Q: A tryptophan sits amid the helical site on this target, the flagellar secretion chaperone FliS from unclassified Acidobacteriota.

The target sequence is: MVHASRAAQHYVQTQVRSSSPLELVVMLYDGAIRSVTTALDAMARGDIRTRRDAISKALAIVGELQGTLNMERGGEIAERLDALYTWMTDSIVEATVKQDPKPLEDVRRILDVLRDGWQQIAARPVPEPVA

The starting nanobody is: QVQLQESGGGLVQAGGSLRLSCAASGRTSRTVAMGWFRQAPGKEREFVAAIILLIGPTNYADSVKGRFTISRDNAKNTVYLQMNSLKPEDTAVYYCAASRGRFSEESADYWGQGTQVTVSS

Computed backbone of the complex, before any changes:
Amino acid sequence: MVHASRAAQHYVQTQVRSSSPLELVVMLYDGAIRSVTTALDAMARGDIRTRRDAISKALAIVGELQGTLNMERGGEIAERLDALYTWMTDSIVEATVKQDPKPLEDVRRILDVLRDGWQQIAARPVPEPVA
Amino acid sequence: QVQLQESGGGLVQAGGSLRLSCAASGRTSRTVAMGWFRQAPGKEREFVAAIILLIGPTNYADSVKGRFTISRDNAKNTVYLQMNSLKPEDTAVYYCAASRGRFSEESADYWGQGTQVTVSS
């Protein structure tokens, strides 16, 4: 267990150093989407342990995204994203409490839209200097 | 804290169209979703459509899918409901609502006063 924790921590630090900040956000979104998808699949087949673990991971990733927001300099966009991440957390909890897949399906759809938005920003070329 | 003002209701013949508007004022930056409910006389208020303001995803009641379109203009803090192919059963008071959380009748934080839509045969 201790060995696995050190390896996981080193792996994460290596990924951070080797990826652009925007690529890291997209990777977190992909992780959240996979976790929500796993939870939905587990709910459908009655796999309580897999669902619980997947929900816990989804909550952790959304919390990490929310914690990285620059609320001081991010203005209205940061406030709106903060509200949306809170909405996601509340929806994930609701789905678990009510055993209802619909709030989770909604979260996945919203994560897909946000990820696609971040990917479009990441793909934009750097403007040429005016000279 | 947030005020909602609907407009655009009226009388229209079946098959016609109307566009409703809902302007939000006040501190709107914590509002996640806006949308519409409707209530016909003697019936319970029912969900019609909603939109996530920041990023645009929409949701519709089955009874209006393909006929109604919700959209937003974030610069004006306004959402619109384009209602096409109207039927007499669409006759109702349409209420704009806004939510800081999930969008439902139980969880909506702010409501407009409503606008009447009447669809005649």

How do they meet?

A: The structures and binding effects described here are all computed, not measured. Numbering runs sequentially along each chain, without an antibody scheme. The tryptophan is the target's Trp87, touched by the binder's Val32 in CDR1 and Arg102 in CDR3. CDR1 also lies along target residues Glu79 to Leu84, while CDR2 reaches a hydrophobic patch formed by the target's Ile110, Val113 and Leu114.

Q: What does R30S+L54R+N59T do?

A: It is predicted to be severely damaging, and no reliable pose emerges. Originally, binder Arg30 forms a salt bridge with target Asp82, Leu54 rests against target Arg80 and Leu81, and Asn59 grazes target Arg109. Losing the bridge or putting two arginines together could hurt, but the substitutions cannot be judged separately.

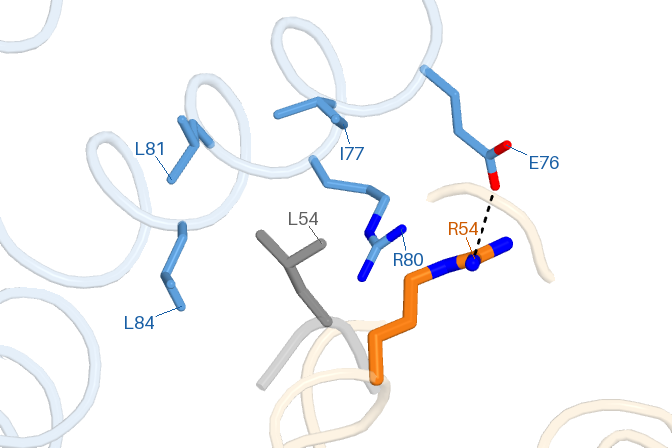
L54R near target Arg80, Leu81 and Leu84, with the old side chain gray, the new one orange and target residues blue. These views use one predicted model apiece and draw its polar contacts as dashes; the description keeps to bonds found in a majority of the models.

Q: And R27H+P57G+T58S?

A: This design is also predicted to be very damaging, with its placement uncertain. In the starting binder, Arg27 pairs with target Glu79, Pro57 touches the hydrophobic patch, and Thr58's backbone hydrogen-bonds to target Arg109. A lost charge and a looser CDR2 are possible causes.

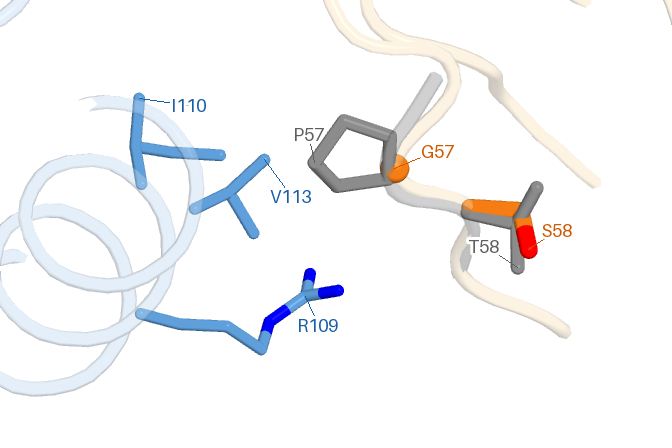
P57G+T58S laid onto the earlier pose, near target Arg109, Ile110 and Val113.

Q: What about I55V?

A: This substitution is predicted to be strongly advantageous and gives the best design so far, on which further substitutions build. One carbon smaller, valine keeps the target's Ile110, Val113 and Leu114 and adds Leu84. Binder Thr28 gains a hydrogen bond to target Arg80 as binder Thr31 loses one. The smaller side chain may let the loop settle more snugly.

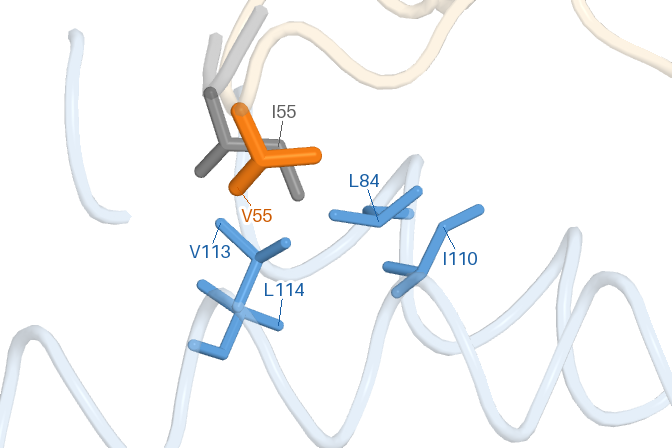
I55V among target Leu84, Ile110, Val113 and Leu114.

Q: How does L54Q+T58D fare?

A: The pair is predicted to be highly damaging. Binder Gln54 touches target Leu84 instead of Arg80 and Leu81. Binder Asp58 trades a backbone hydrogen bond for a salt bridge with target Arg109, but sits near the target's Asp106. Poorer hydrophobic packing or charge repulsion could outweigh that bridge.

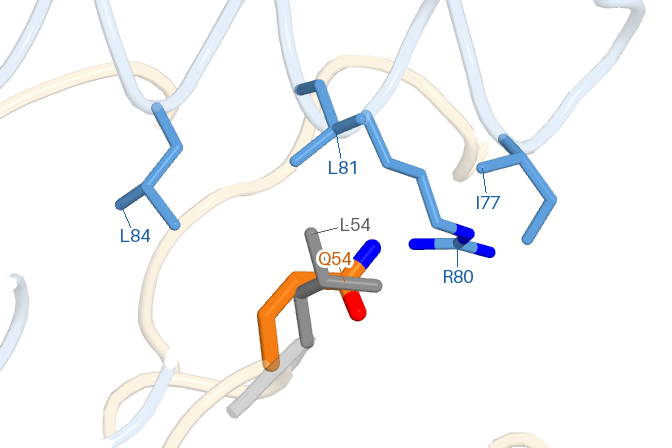
L54Q beside target Arg80, Leu81 and Leu84.

Q: What happens with S29K+R30F?

A: It is predicted to be severely damaging, leaving no trustworthy pose. Binder Ser29 and Arg30 both hydrogen-bond to target Glu79 beforehand, and phenylalanine cannot replace arginine's salt bridge to target Asp82, which may contribute.

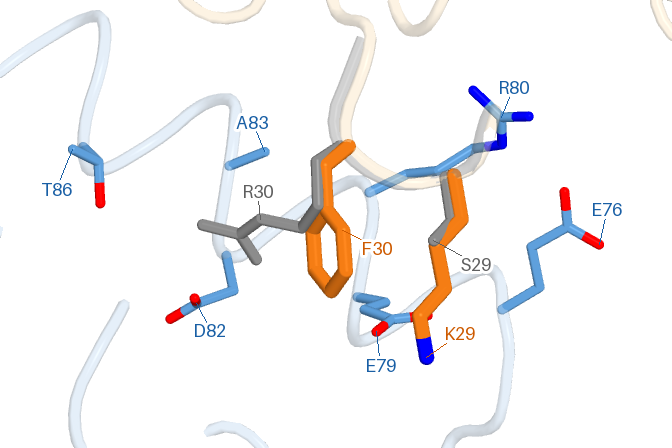
S29K+R30F laid onto the earlier pose, near target Glu79, Asp82 and Ala83.

Q: And S29A+I52E?

A: Together they are predicted to be very damaging. Binder Ala29 touches target Glu76 and Glu79 but lacks serine's hydrogen bond. Binder position 52 shifts from target Trp87 and Ile110 to Leu84 and Ile110, and a carboxylate between those nonpolar side chains is probably costly.

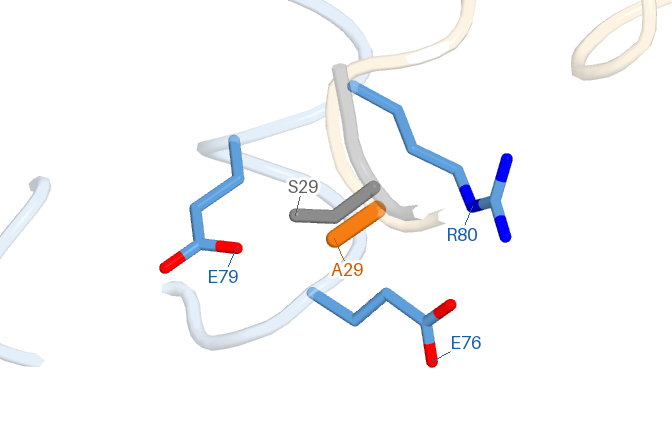
S29A near target Glu76, Glu79 and Arg80.

Q: What does P57D+S99T do?

A: It is predicted to be advantageous, and both substitutions carry forward. Binder Asp57 retains proline's contact with target Ile110 and adds packing and a salt bridge with target Arg109. Binder position 99 makes no lasting contact either way. The charge pair is a plausible explanation, though no design isolates it.

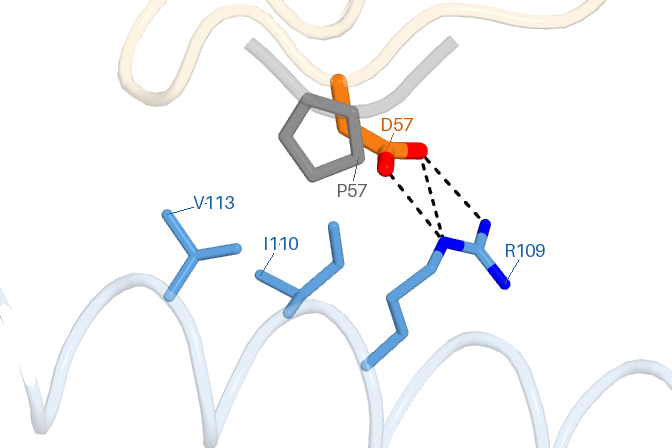
P57D beside target Arg109, Ile110 and Val113.

Q: How about G101S+S104R+A108I?

A: This CDR3 design is predicted to be advantageous and becomes the best design so far. Unlike the serine it replaces, binder Arg104 reaches target Glu94 for a salt bridge, despite the target's positive Lys98 nearby. Binder position 101 still only brushes target Trp87, and 108 has no steady contact. The bridge may help, but the gain belongs to the set.

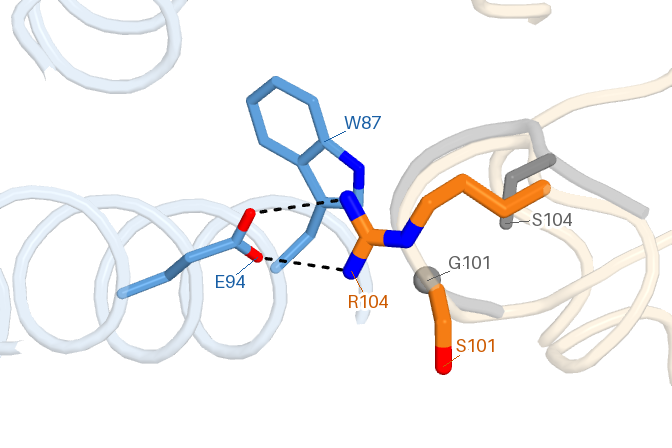
G101S+S104R near target Trp87 and Glu94.

Q: What about R104Y?

A: Tyrosine is predicted to be tolerated, with no clear change, so arginine stays. It replaces the salt bridge to target Glu94 with a hydrogen bond and packing, and removes the like charge near target Lys98. Apparently either way of engaging the glutamate serves.

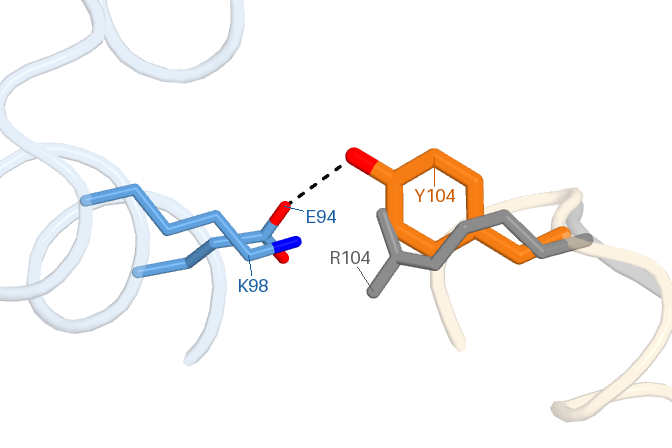
R104Y beside target Glu94 and Lys98.

Q: And R30S+V32Y+L54I?

A: This combination is predicted to be severely damaging, and the binder cannot be placed reliably. Serine gives up the charge that pairs with target Asp82. Tyrosine may crowd valine's space against target Ala83, Leu84 and Trp87, while isoleucine reshapes a side chain that lies against target Arg80, Leu81 and Leu84.

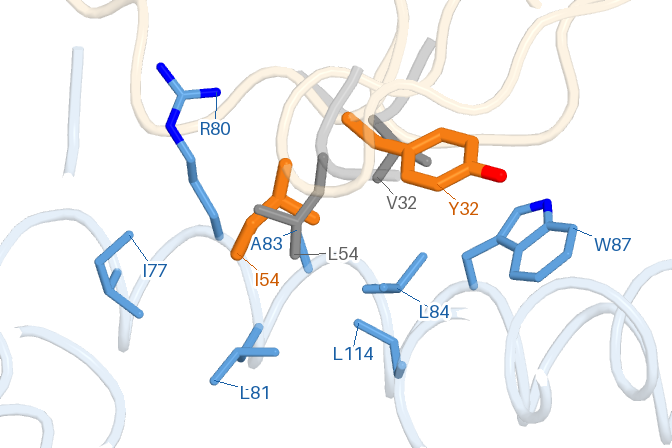
V32Y+L54I near target Arg80, Leu81, Ala83, Leu84 and Trp87.

Q: How does S29L fare?

A: It is predicted to be tolerated, but brings no gain and is not kept. Leucine lies against target Glu76, Glu79 and Arg80, perhaps offsetting the loss of serine's hydrogen bond to Glu79 and binder Thr28's bonds to Arg80.

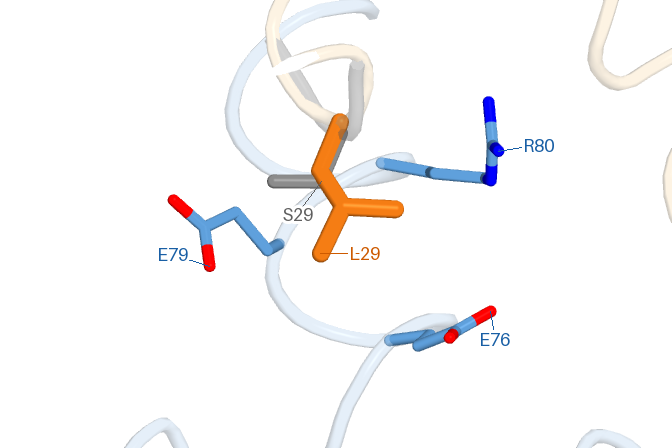
S29L beside target Glu76, Glu79 and Arg80.

Q: What happens with S101T+R104V?

A: The design is predicted to be highly damaging. Binder Thr101 only skims target Trp87 and Asp90, and valine loses arginine's hold on target Glu94. Position 104 may need reach and a polar tip, although binder Arg102 now bridges to that glutamate, so the contacts explain this only partly.

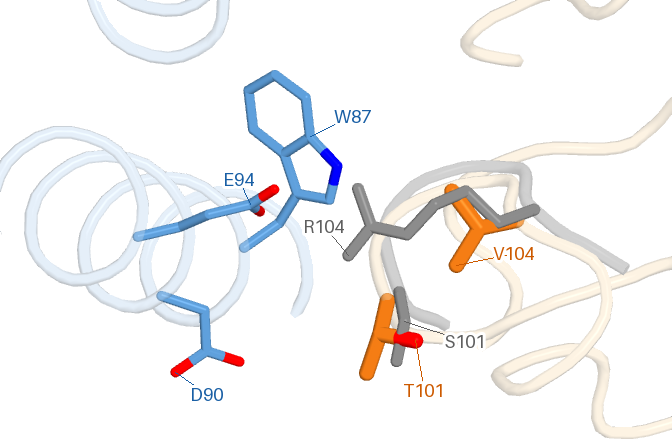
S101T+R104V near target Trp87, Asp90 and Glu94.

Q: What about I52V+V55L?

A: Though conservative, these substitutions are predicted to be very damaging. Binder Val52 loses target Trp87 and scarcely reaches Ile110, while binder Leu55 loses target Leu114. CDR1 also sheds hydrogen bonds to target Glu79 and Arg80. This suggests the hydrophobic surface is selective about shape.

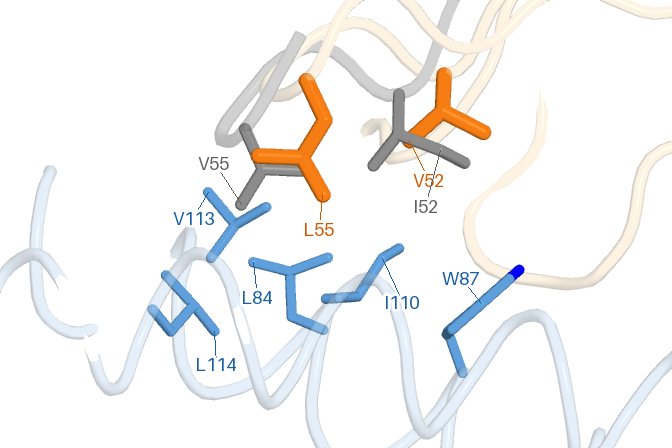
I52V+V55L among target Trp87, Ile110, Val113 and Leu114.

Q: And R102V?

A: On its own, it is predicted to be severely damaging. Binder Arg102 lies against target Trp87, Ser91 and Pro103, hydrogen-bonds to Ser91 and forms a salt bridge with target Asp106. Valine touches only target Asp90, presumably lacking both the length and the charge for that role.

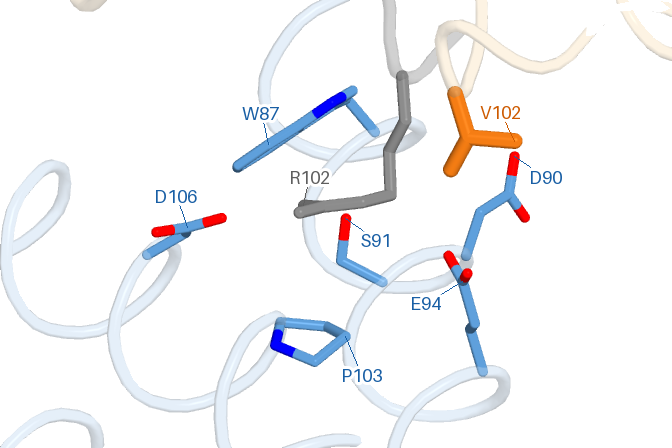
R102V near target Trp87, Asp90, Ser91 and Asp106.

Q: What does R30K+R100W do?

A: It is predicted to be damaging. Binder Lys30 keeps the positive charge, yet loses arginine's bonds to target Asp82 and the Glu79 backbone, and merely grazes Ala83. Binder position 100 hardly touches target Trp87 before or after. Arginine's broad guanidinium group may matter at 30, though tryptophan could share the blame.

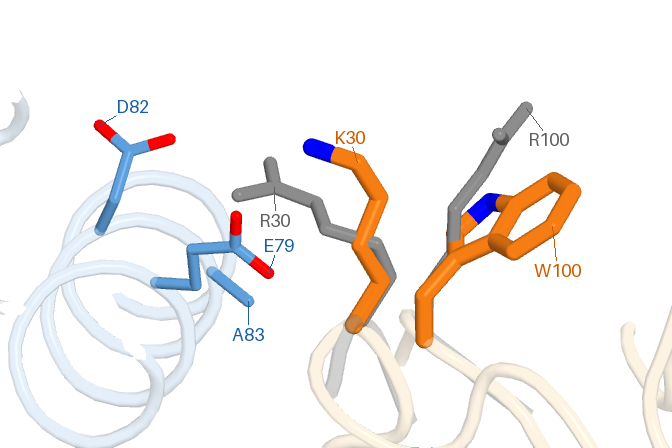
R30K+R100W with target Glu79, Asp82 and Ala83.

Q: How about R102M?

A: Methionine is predicted to be highly damaging. It reaches target Ser91 and Glu94, but loses arginine's polar bonds and its contacts with target Trp87 and Pro103. As with valine, binder Thr28 also lets go of target Arg80. Length alone seems insufficient.

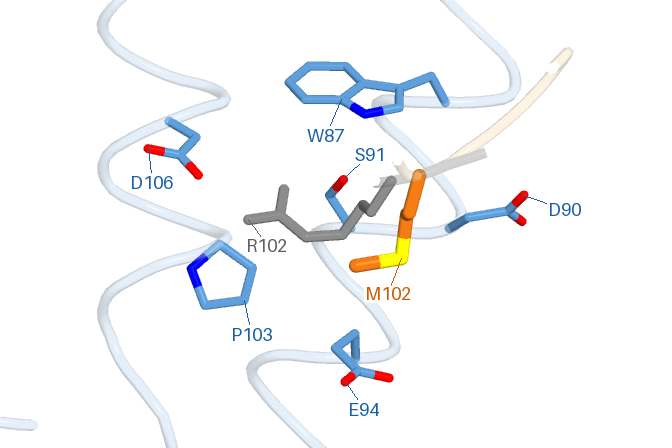
R102M near target Trp87, Ser91, Glu94 and Asp106.

Q: And S101G+I108V?

A: The pair is predicted to be tolerated, making little difference, and is not adopted. Binder Gly101 brushes target Trp87 as serine does, and binder position 108 still has no steady partner.

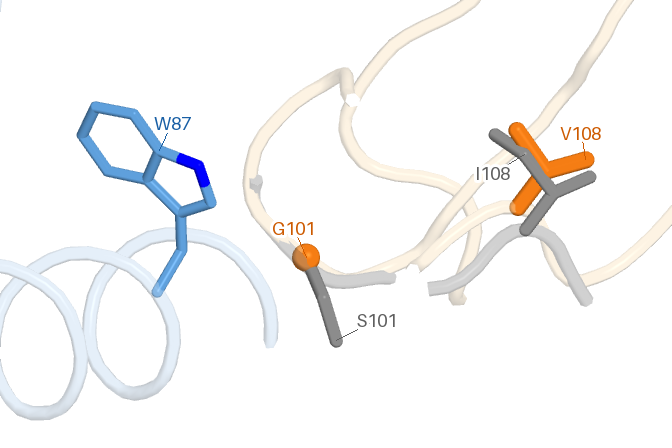
S101G+I108V with target Trp87.

Q: Which design is best overall?

A: It is I55V+P57D+S99T+G101S+S104R+A108I, predicted to be far better than the start, with a confidently modelled interface.

Its sequence is: QVQLQESGGGLVQAGGSLRLSCAASGRTSRTVAMGWFRQAPGKEREFVAAIILLVGDTNYADSVKGRFTISRDNAKNTVYLQMNSLKPEDTAVYYCAATRSRFREESIDYWGQGTQVTVSS

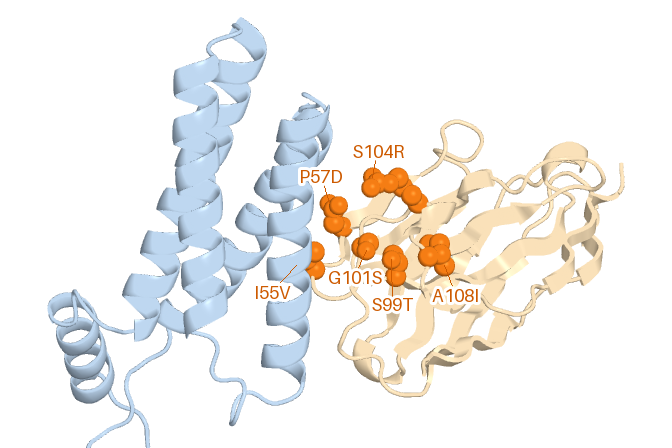
The whole final complex, with the target pale blue, the binder pale orange and side chains that differ from the start as orange spheres.

Q: What does this target want from a binder?

A: The predictions favor closely fitted hydrophobic side chains flanked by polar partners. Single substitutions give the clearest evidence: binder position 55 prefers valine to isoleucine against target Ile110, Val113 and Leu114, and binder position 102 prefers arginine, spanning target Trp87, Ser91 and Asp106.

Combined substitutions suggest, less firmly, keeping the binder's Val32, Ile52 and Leu54 for packing, Arg30 opposite target Asp82, and Asp57 opposite target Arg109. Binder position 104 can engage target Glu94 with arginine or tyrosine, and binder position 29 accepts serine or leucine.

The predictions favor avoiding nonpolar replacements for binder Arg102 and, more tentatively, any added charge, polarity or bulk in the hydrophobic center.